The target is a cystatin domain-containing protein from Cucumis, and the sequence used here may represent just one domain of it.

Target sequence: MSIEEIHHRLKPIIDINDPHVQIIGKLAVEDHDSHNPGEKLKFVRVVNGLKSDKYIGPGFTEVILYHLVLEAKTNEEINWTYATKLEKVYSGCLIRHVFLSFEPVLPYNKP

The site covered part of a helix, the neighbouring strands and their loops, offering a mix of hydrophobic and charged side chains. The binder was a nanobody, numbered here sequentially along its chain rather than by an antibody scheme.

Starting nanobody: EVQLVESGGGLVQPGRSLTLSCAASGFTVSKYNVGWYRQAPGKQRELVAAIPDDYIAYADSVKGRFTISRDNAKNSIYLQMNSLRPEDTALYYCAKFDEAATWFRDVSFVEYWGQGTQVTVSS

Folding the sequences together gives this model.
Amino acid sequence: MSIEEIHHRLKPIIDINDPHVQIIGKLAVEDHDSHNPGEKLKFVRVVNGLKSDKYIGPGFTEVILYHLVLEAKTNEEINWTYATKLEKVYSGCLIRHVFLSFEPVLPYNKP
Amino acid sequence: EVQLVESGGGLVQPGRSLTLSCAASGFTVSKYNVGWYRQAPGKQRELVAAIPDDYIAYADSVKGRFTISRDNAKNSIYLQMNSLRPEDTALYYCAKFDEAATWFRDVSFVEYWGQGTQVTVSS
Repeated sequence: MSIEEIHHRLKPIIDINDPHVQIIGKLAVEDHDSHNPGEKLKFVRVVNGLKSDKYIGPGFTEVILYHLVLEAKTNEEINWTYATKLEKVYSGCLIRHVFLSFEPVLPYNKP
Repeated sequence: EVQLVESGGGLVQPGRSLTLSCAASGFTVSKYNVGWYRQAPGKQRELVAAIPDDYIAYADSVKGRFTISRDNAKNSIYLQMNSLRPEDTALYYCAKFDEAATWFRDVSFVEYWGQGTQVTVSS
């Protein structure tokens, strides 16, 4: 098993209501909105998620991978569930967020 | 109401050690970004050490000499200062800062400050 595989072993986030978890969900919605100006979302909450142990990333940074499920409201005030993947990257006194994906979890089937 | 109360400062000789304590109330130290800053006479307030989430960041000038820690049971933050130097002389502040903060040297992210505890390192 490679070091990368070990560091991407994901575990349930124990306290989903932790402010550190909720803020990265909010930041993921904000990032999505910045790339989708016609569809603005209002962050509601992170519902559940998984996170990795810390692993060594590019440039000897410390990285945590998150897989989050969150709720957000559309422009039409419809509450939707989204899955998002992101990395929280620590370098000295700086934190960066690398947003990897943001997609609806429950497809809307109604005509 | 958020309150941060520092203690443990004093006058010490170079090369000696001190432990600073910060008792927090109104929030849980394990769930928020906390740290220590300091301000020497005539200088701007600067980062000493911070715990953003489970990460620990140190200013370059204190790495290897200072250790930041939390005691979640006492809702307290500590700064162990070893091998103290005259240039460590400053008023030391405990701080709680915005969970969205990304650059911990930027004091504009600090939401709450304590009143400070004086550390003086002199012969």

All structures and binding changes were computed from a prediction of each variant's interface, not measured. Each variant made one substitution in the parent sequence, meaning the best design up to that point.

The CDR3 substitution A101F was predicted to be harmful. Ala101 had only grazed the target's Ile95, and with phenylalanine there the nanobody could not be placed reliably on the target. The ring may have been too bulky for this spot.

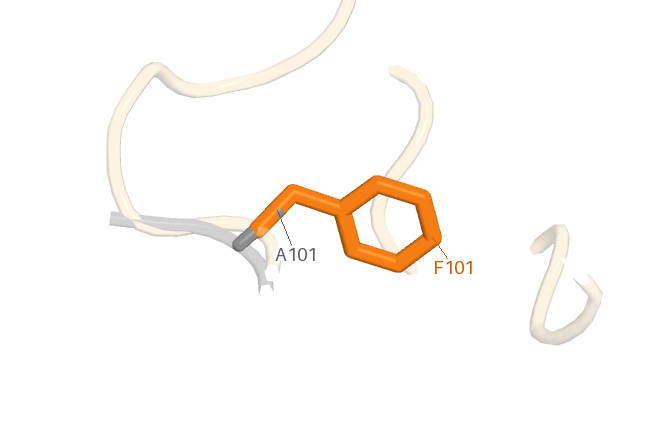
A101F, with no target residue near enough to draw; close-ups show the old side chain in gray, the new one in orange and target residues in blue. Throughout, dashed lines are the polar contacts of just the one model drawn; some don't hold up in repeat predictions, and the text doesn't count them.

With Y55G in CDR2, computed binding went down. Tyr55 had rested against the target's Glu62, Tyr90 and Gly92 and hydrogen-bonded to the Gly92 backbone. Glycine has no side chain to do either job, which probably explains why no dependable bound structure emerged.

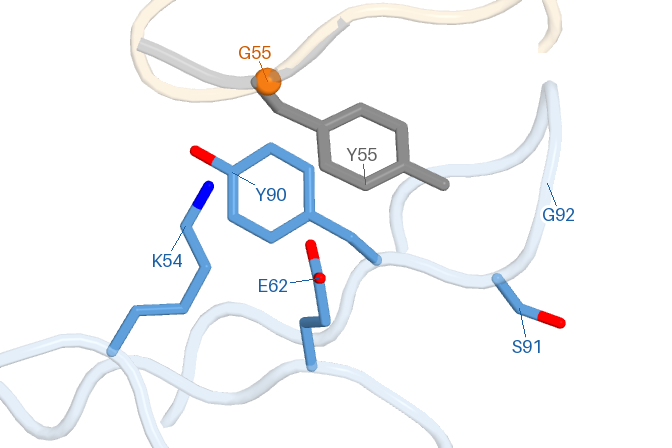
Y55G beside target residues Lys54, Glu62, Tyr90 and Gly92.

W103V, in CDR3, lowered computed binding as well. Tryptophan had lain against the target's Cys93 and Leu94, whereas the valine variant had no clear binding arrangement, so the cause remained uncertain. The starting nanobody stayed the parent sequence.

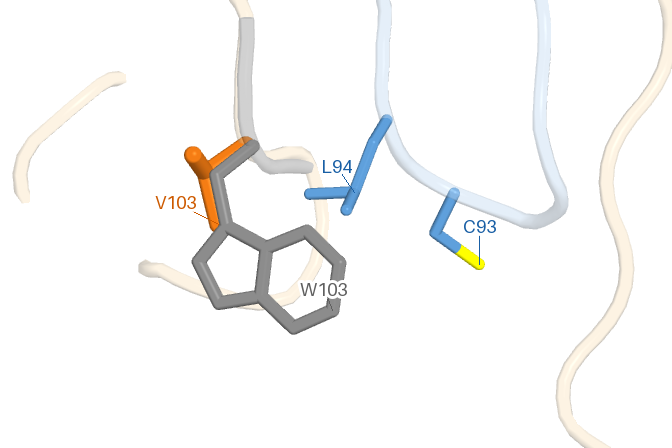
W103V with the target's Cys93 and Leu94.

E99L in CDR3 sent computed binding up sharply. Glutamate had hydrogen-bonded to the target's His20 and touched Ile23. Leucine gave up that bond but packed against Pro19, His20 and Ile23 along the helix, and the binder's Lys31 gained a salt bridge to target Asp18. This largely nonpolar helix face probably suited a hydrophobic side chain better than a carboxylate, which is costly to remove from water. The variant became the parent sequence.

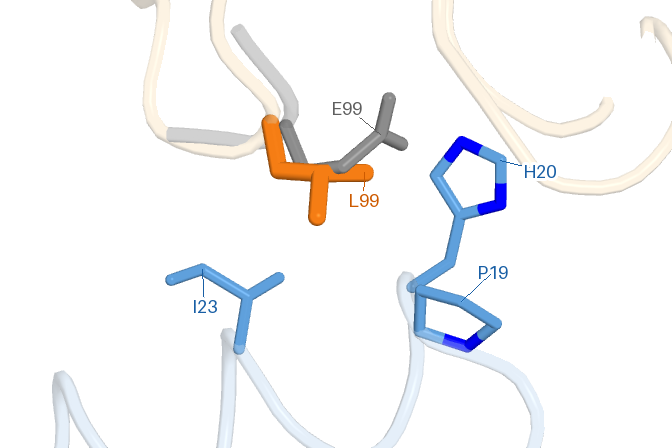
E99L at target residues Pro19, His20 and Ile23.

K31V in CDR1 was predicted to be very harmful. Valine still touched the target's Pro19 but lacked lysine's salt bridges to Asp15 and Asp18, and a backbone hydrogen bond between binder Asp54 and target Lys54 also disappeared. The lost charge need not have been the cause, since valine also branches close to the backbone and may have fitted this loop poorly.

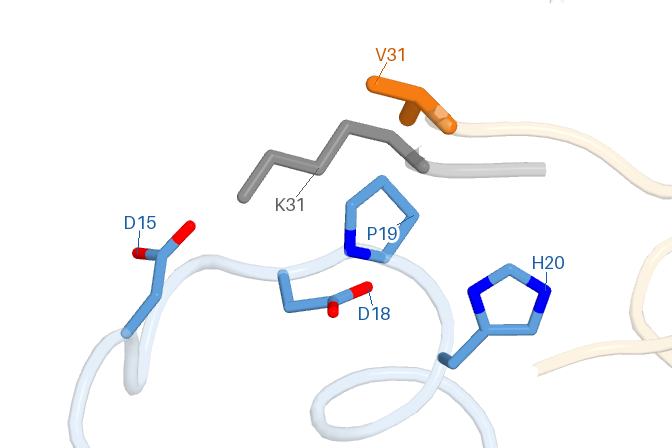
K31V near the target's Asp15, Asp18, Pro19 and His20.

W103D was predicted to be helpful and was carried forward alongside Leu99. Aspartate kept tryptophan's contact with target Leu94 but not with Cys93, and the binder's Pro52 came away from target Ile95. These losses did not explain the gain, although a small charged residue might be comfortable at a partly exposed position.

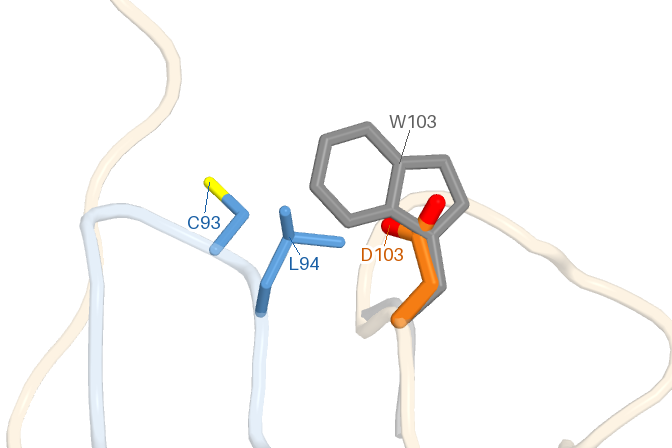
W103D next to Cys93 and Leu94 of the target.

After D54P in CDR2, computed binding fell. Proline traded a backbone hydrogen bond to target Lys54 for packing against Lys54, Ile64 and Tyr90. Its binder neighbours gained contacts with target Tyr90 and Lys54, but Asp53 lost its packing on target His20 and its salt bridge to Lys88, and the binder's Tyr55 lost its bond to target Gly92. Proline's rigid backbone may have reshaped the loop at a cost the new contacts could not repay.

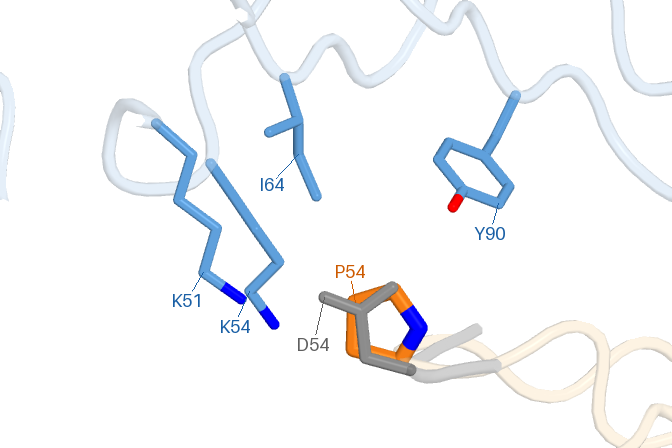
D54P among target residues Lys51, Lys54, Ile64 and Tyr90.

D103V was predicted to be harmful, so aspartate stayed. Either residue touched the target's Leu94, and the binder's Pro52 and Thr102 even gained contact with target Ile95. The contacts thus offered no explanation, but valine had now fared worse than both tryptophan and aspartate here, suggesting that its shape was a poor match.

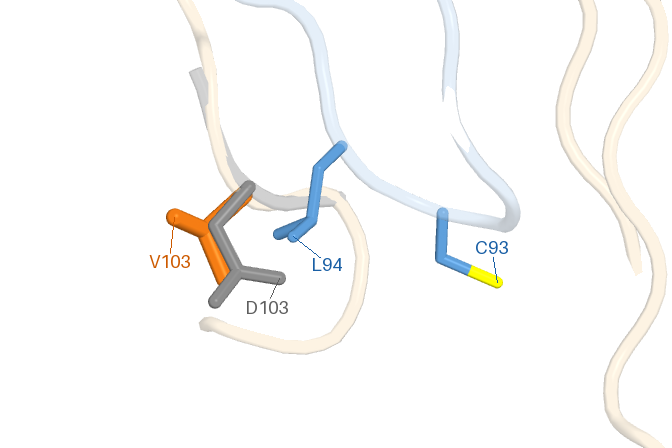
D103V with target residues Cys93 and Leu94.

With F104L in CDR3, computed binding went up, and leucine joined the parent sequence. Like phenylalanine, it packed against the target's Cys93 and Ile95 and made a main-chain hydrogen bond with Cys93. Meanwhile binder Pro52 regained target Ile95, and binder Ala57 lost touch with Cys93. The smaller hydrophobic side chain may have let the surfaces settle together better, though its own contacts did not show why.

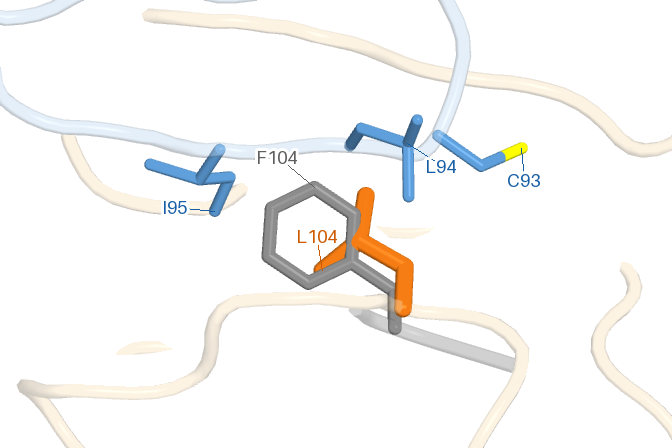
F104L against the target's Cys93, Leu94 and Ile95.

A101V was predicted to be harmless but brought no gain, and it was not kept. Valine, like alanine, only brushed the target's Ile95, so the modest extra bulk apparently found nothing to pack against.

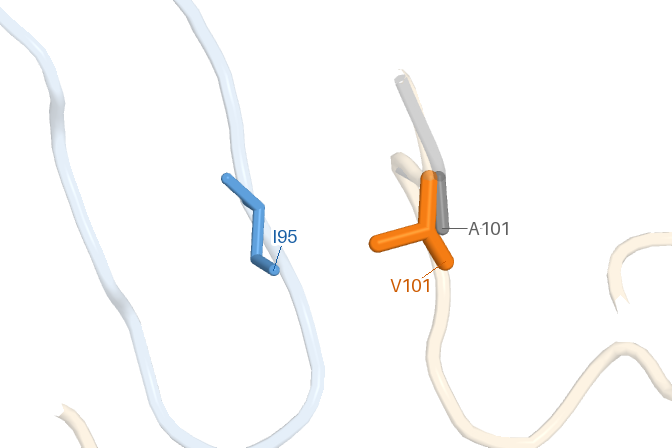
A101V near target Ile95.

L104M left computed binding about level. Methionine reproduced leucine's packing on target Cys93 and Ile95 and its main-chain bond, while binder Ala57 touched Cys93 again. Either nonaromatic hydrophobic side chain seemed to serve, and leucine remained.

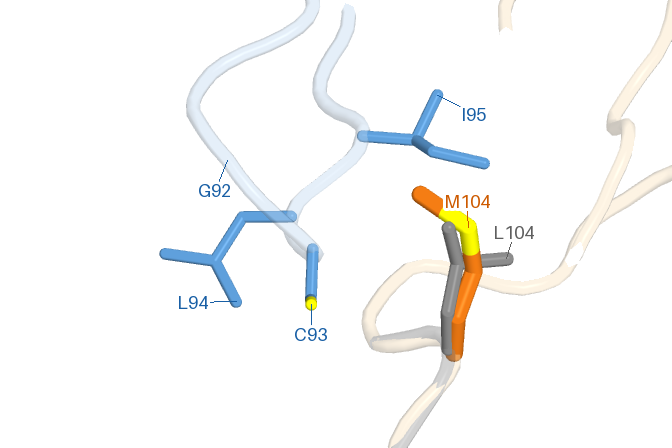
L104M alongside the target stretch from Gly92 to Ile95.

The CDR3 substitution A100R made little difference to computed binding. Alanine had touched Ile23 and Leu27 on the target helix. Arginine kept Ile23 and formed a salt bridge to target Glu30, but lost Leu27 and brought its positive charge near target Lys26. The gains and costs plausibly cancelled.

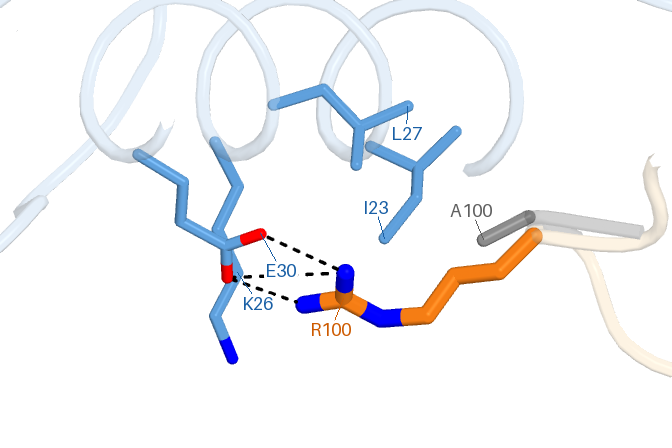
A100R with the target's Ile23, Lys26, Leu27 and Glu30.

D54F was predicted to be harmless. The backbone hydrogen bond to target Lys54 vanished, phenylalanine found no lasting contact, and binder Asp53 lost its salt bridge to target Lys88. Neither polar link therefore appeared essential.

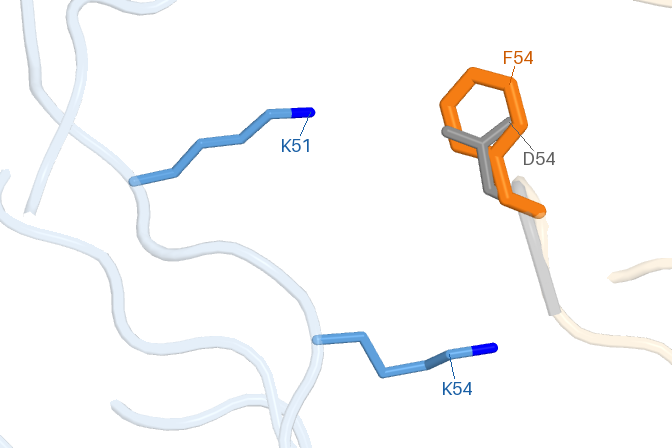
D54F near target residues Lys51 and Lys54.

For P52V in CDR2, computed binding hardly moved. Valine took over proline's packing against the target's Tyr90 and Ile95, which may have been what mattered. The variant tolerated binder Asp53 losing target Lys88 and approaching the like-charged Asp18, as well as binder Asp54 losing its bond to target Lys54.

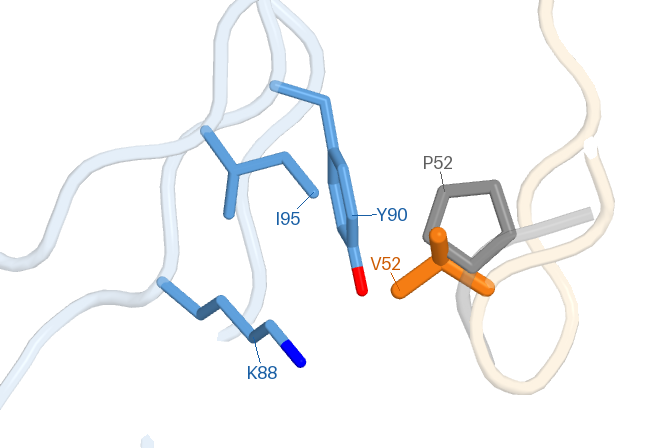
P52V beside the target's Lys88, Tyr90 and Ile95.

L99P drove computed binding down. Where leucine had covered the target's Pro19, His20 and Ile23, proline reached only Ile23. Binder Lys31 also lost its contacts with target Asp18 and Pro19, and binder Asp53 its backbone hydrogen bond to His20. Being nonpolar was apparently not enough here without leucine's reach or its freer backbone.

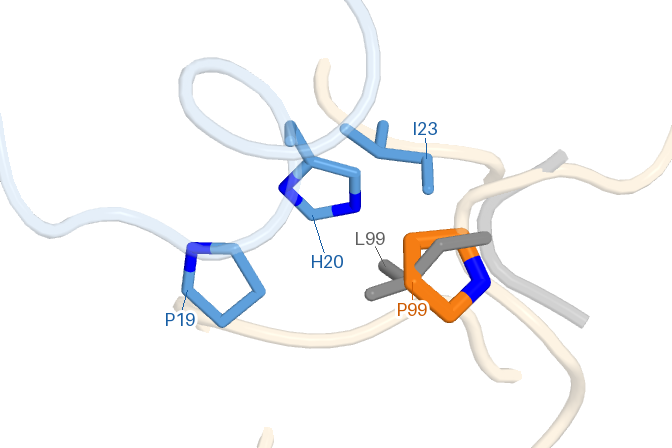
L99P with Pro19, His20 and Ile23 of the target.

K31L was predicted to be harmless. Leucine lost the salt bridges to target Asp15 and Asp18 but kept the packing on Pro19 and a backbone hydrogen bond to His20, while binder Asp53 drew near target Asp18. The charge thus seemed dispensable, which pointed to shape as valine's problem, although the two substitutions were made in different parent sequences.

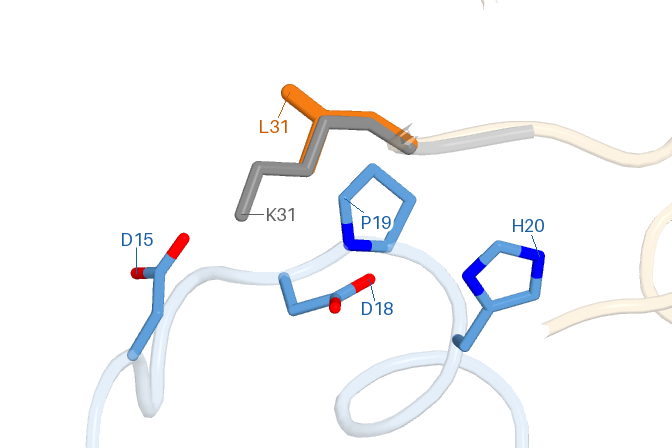
K31L beside target residues Asp15, Asp18, Pro19 and His20.

With D54I, computed binding held steady. Isoleucine packed against the target's Lys54 and Ile64 in place of the backbone bond to Lys54, and binder Asp53 lost its polar links to target His20 and Lys88. Since isoleucine and phenylalanine were both tolerated, proline's penalty here more likely came from its constrained backbone than from removing aspartate.

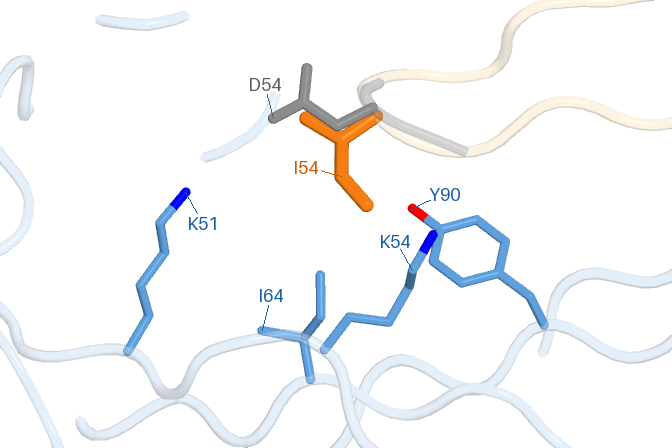
D54I with the target's Lys51, Lys54, Ile64 and Tyr90.

R105K in CDR3 was predicted to be neutral, leaving the parent sequence unchanged. Lysine retained both the positive charge and the contact with target Cys93, so arginine's particular head group seemed unnecessary.

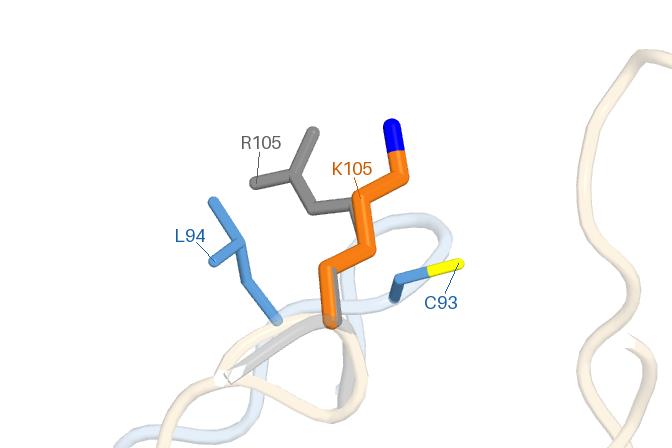
R105K near target Cys93 and Leu94.

The best design overall combined E99L, W103D and F104L. Its interface was modelled with confidence, and its predicted binding was far better than that of the starting nanobody.

Final nanobody: EVQLVESGGGLVQPGRSLTLSCAASGFTVSKYNVGWYRQAPGKQRELVAAIPDDYIAYADSVKGRFTISRDNAKNSIYLQMNSLRPEDTALYYCAKFDLAATDLRDVSFVEYWGQGTQVTVSS

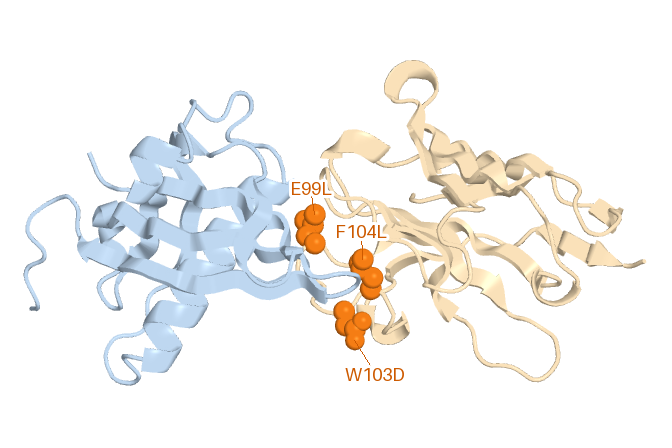
The whole final complex, with the target in pale blue, the binder in pale orange and the side chains that differ from the start as orange spheres.

Taken together, the predictions favored a binder that covered two nonpolar regions of this target. At the helix face formed by Pro19, His20 and Ile23, binder position 99 did best with a hydrophobic side chain of leucine's reach. At the target's Cys93 to Ile95 stretch, binder positions 102 and 104 made main-chain hydrogen bonds, with leucine or methionine preferred at 104 and aspartate at 103. The binder's Tyr55, lying against target Glu62 and Tyr90, also appeared worth keeping.

Individual salt bridges seemed to count for less: binder position 31 accepted lysine or leucine, and arginine at 100 brought no net gain. The predictions argued against valine at 31 or 103, proline at 54 or 99, glycine at 55 and a bulky phenylalanine at 101.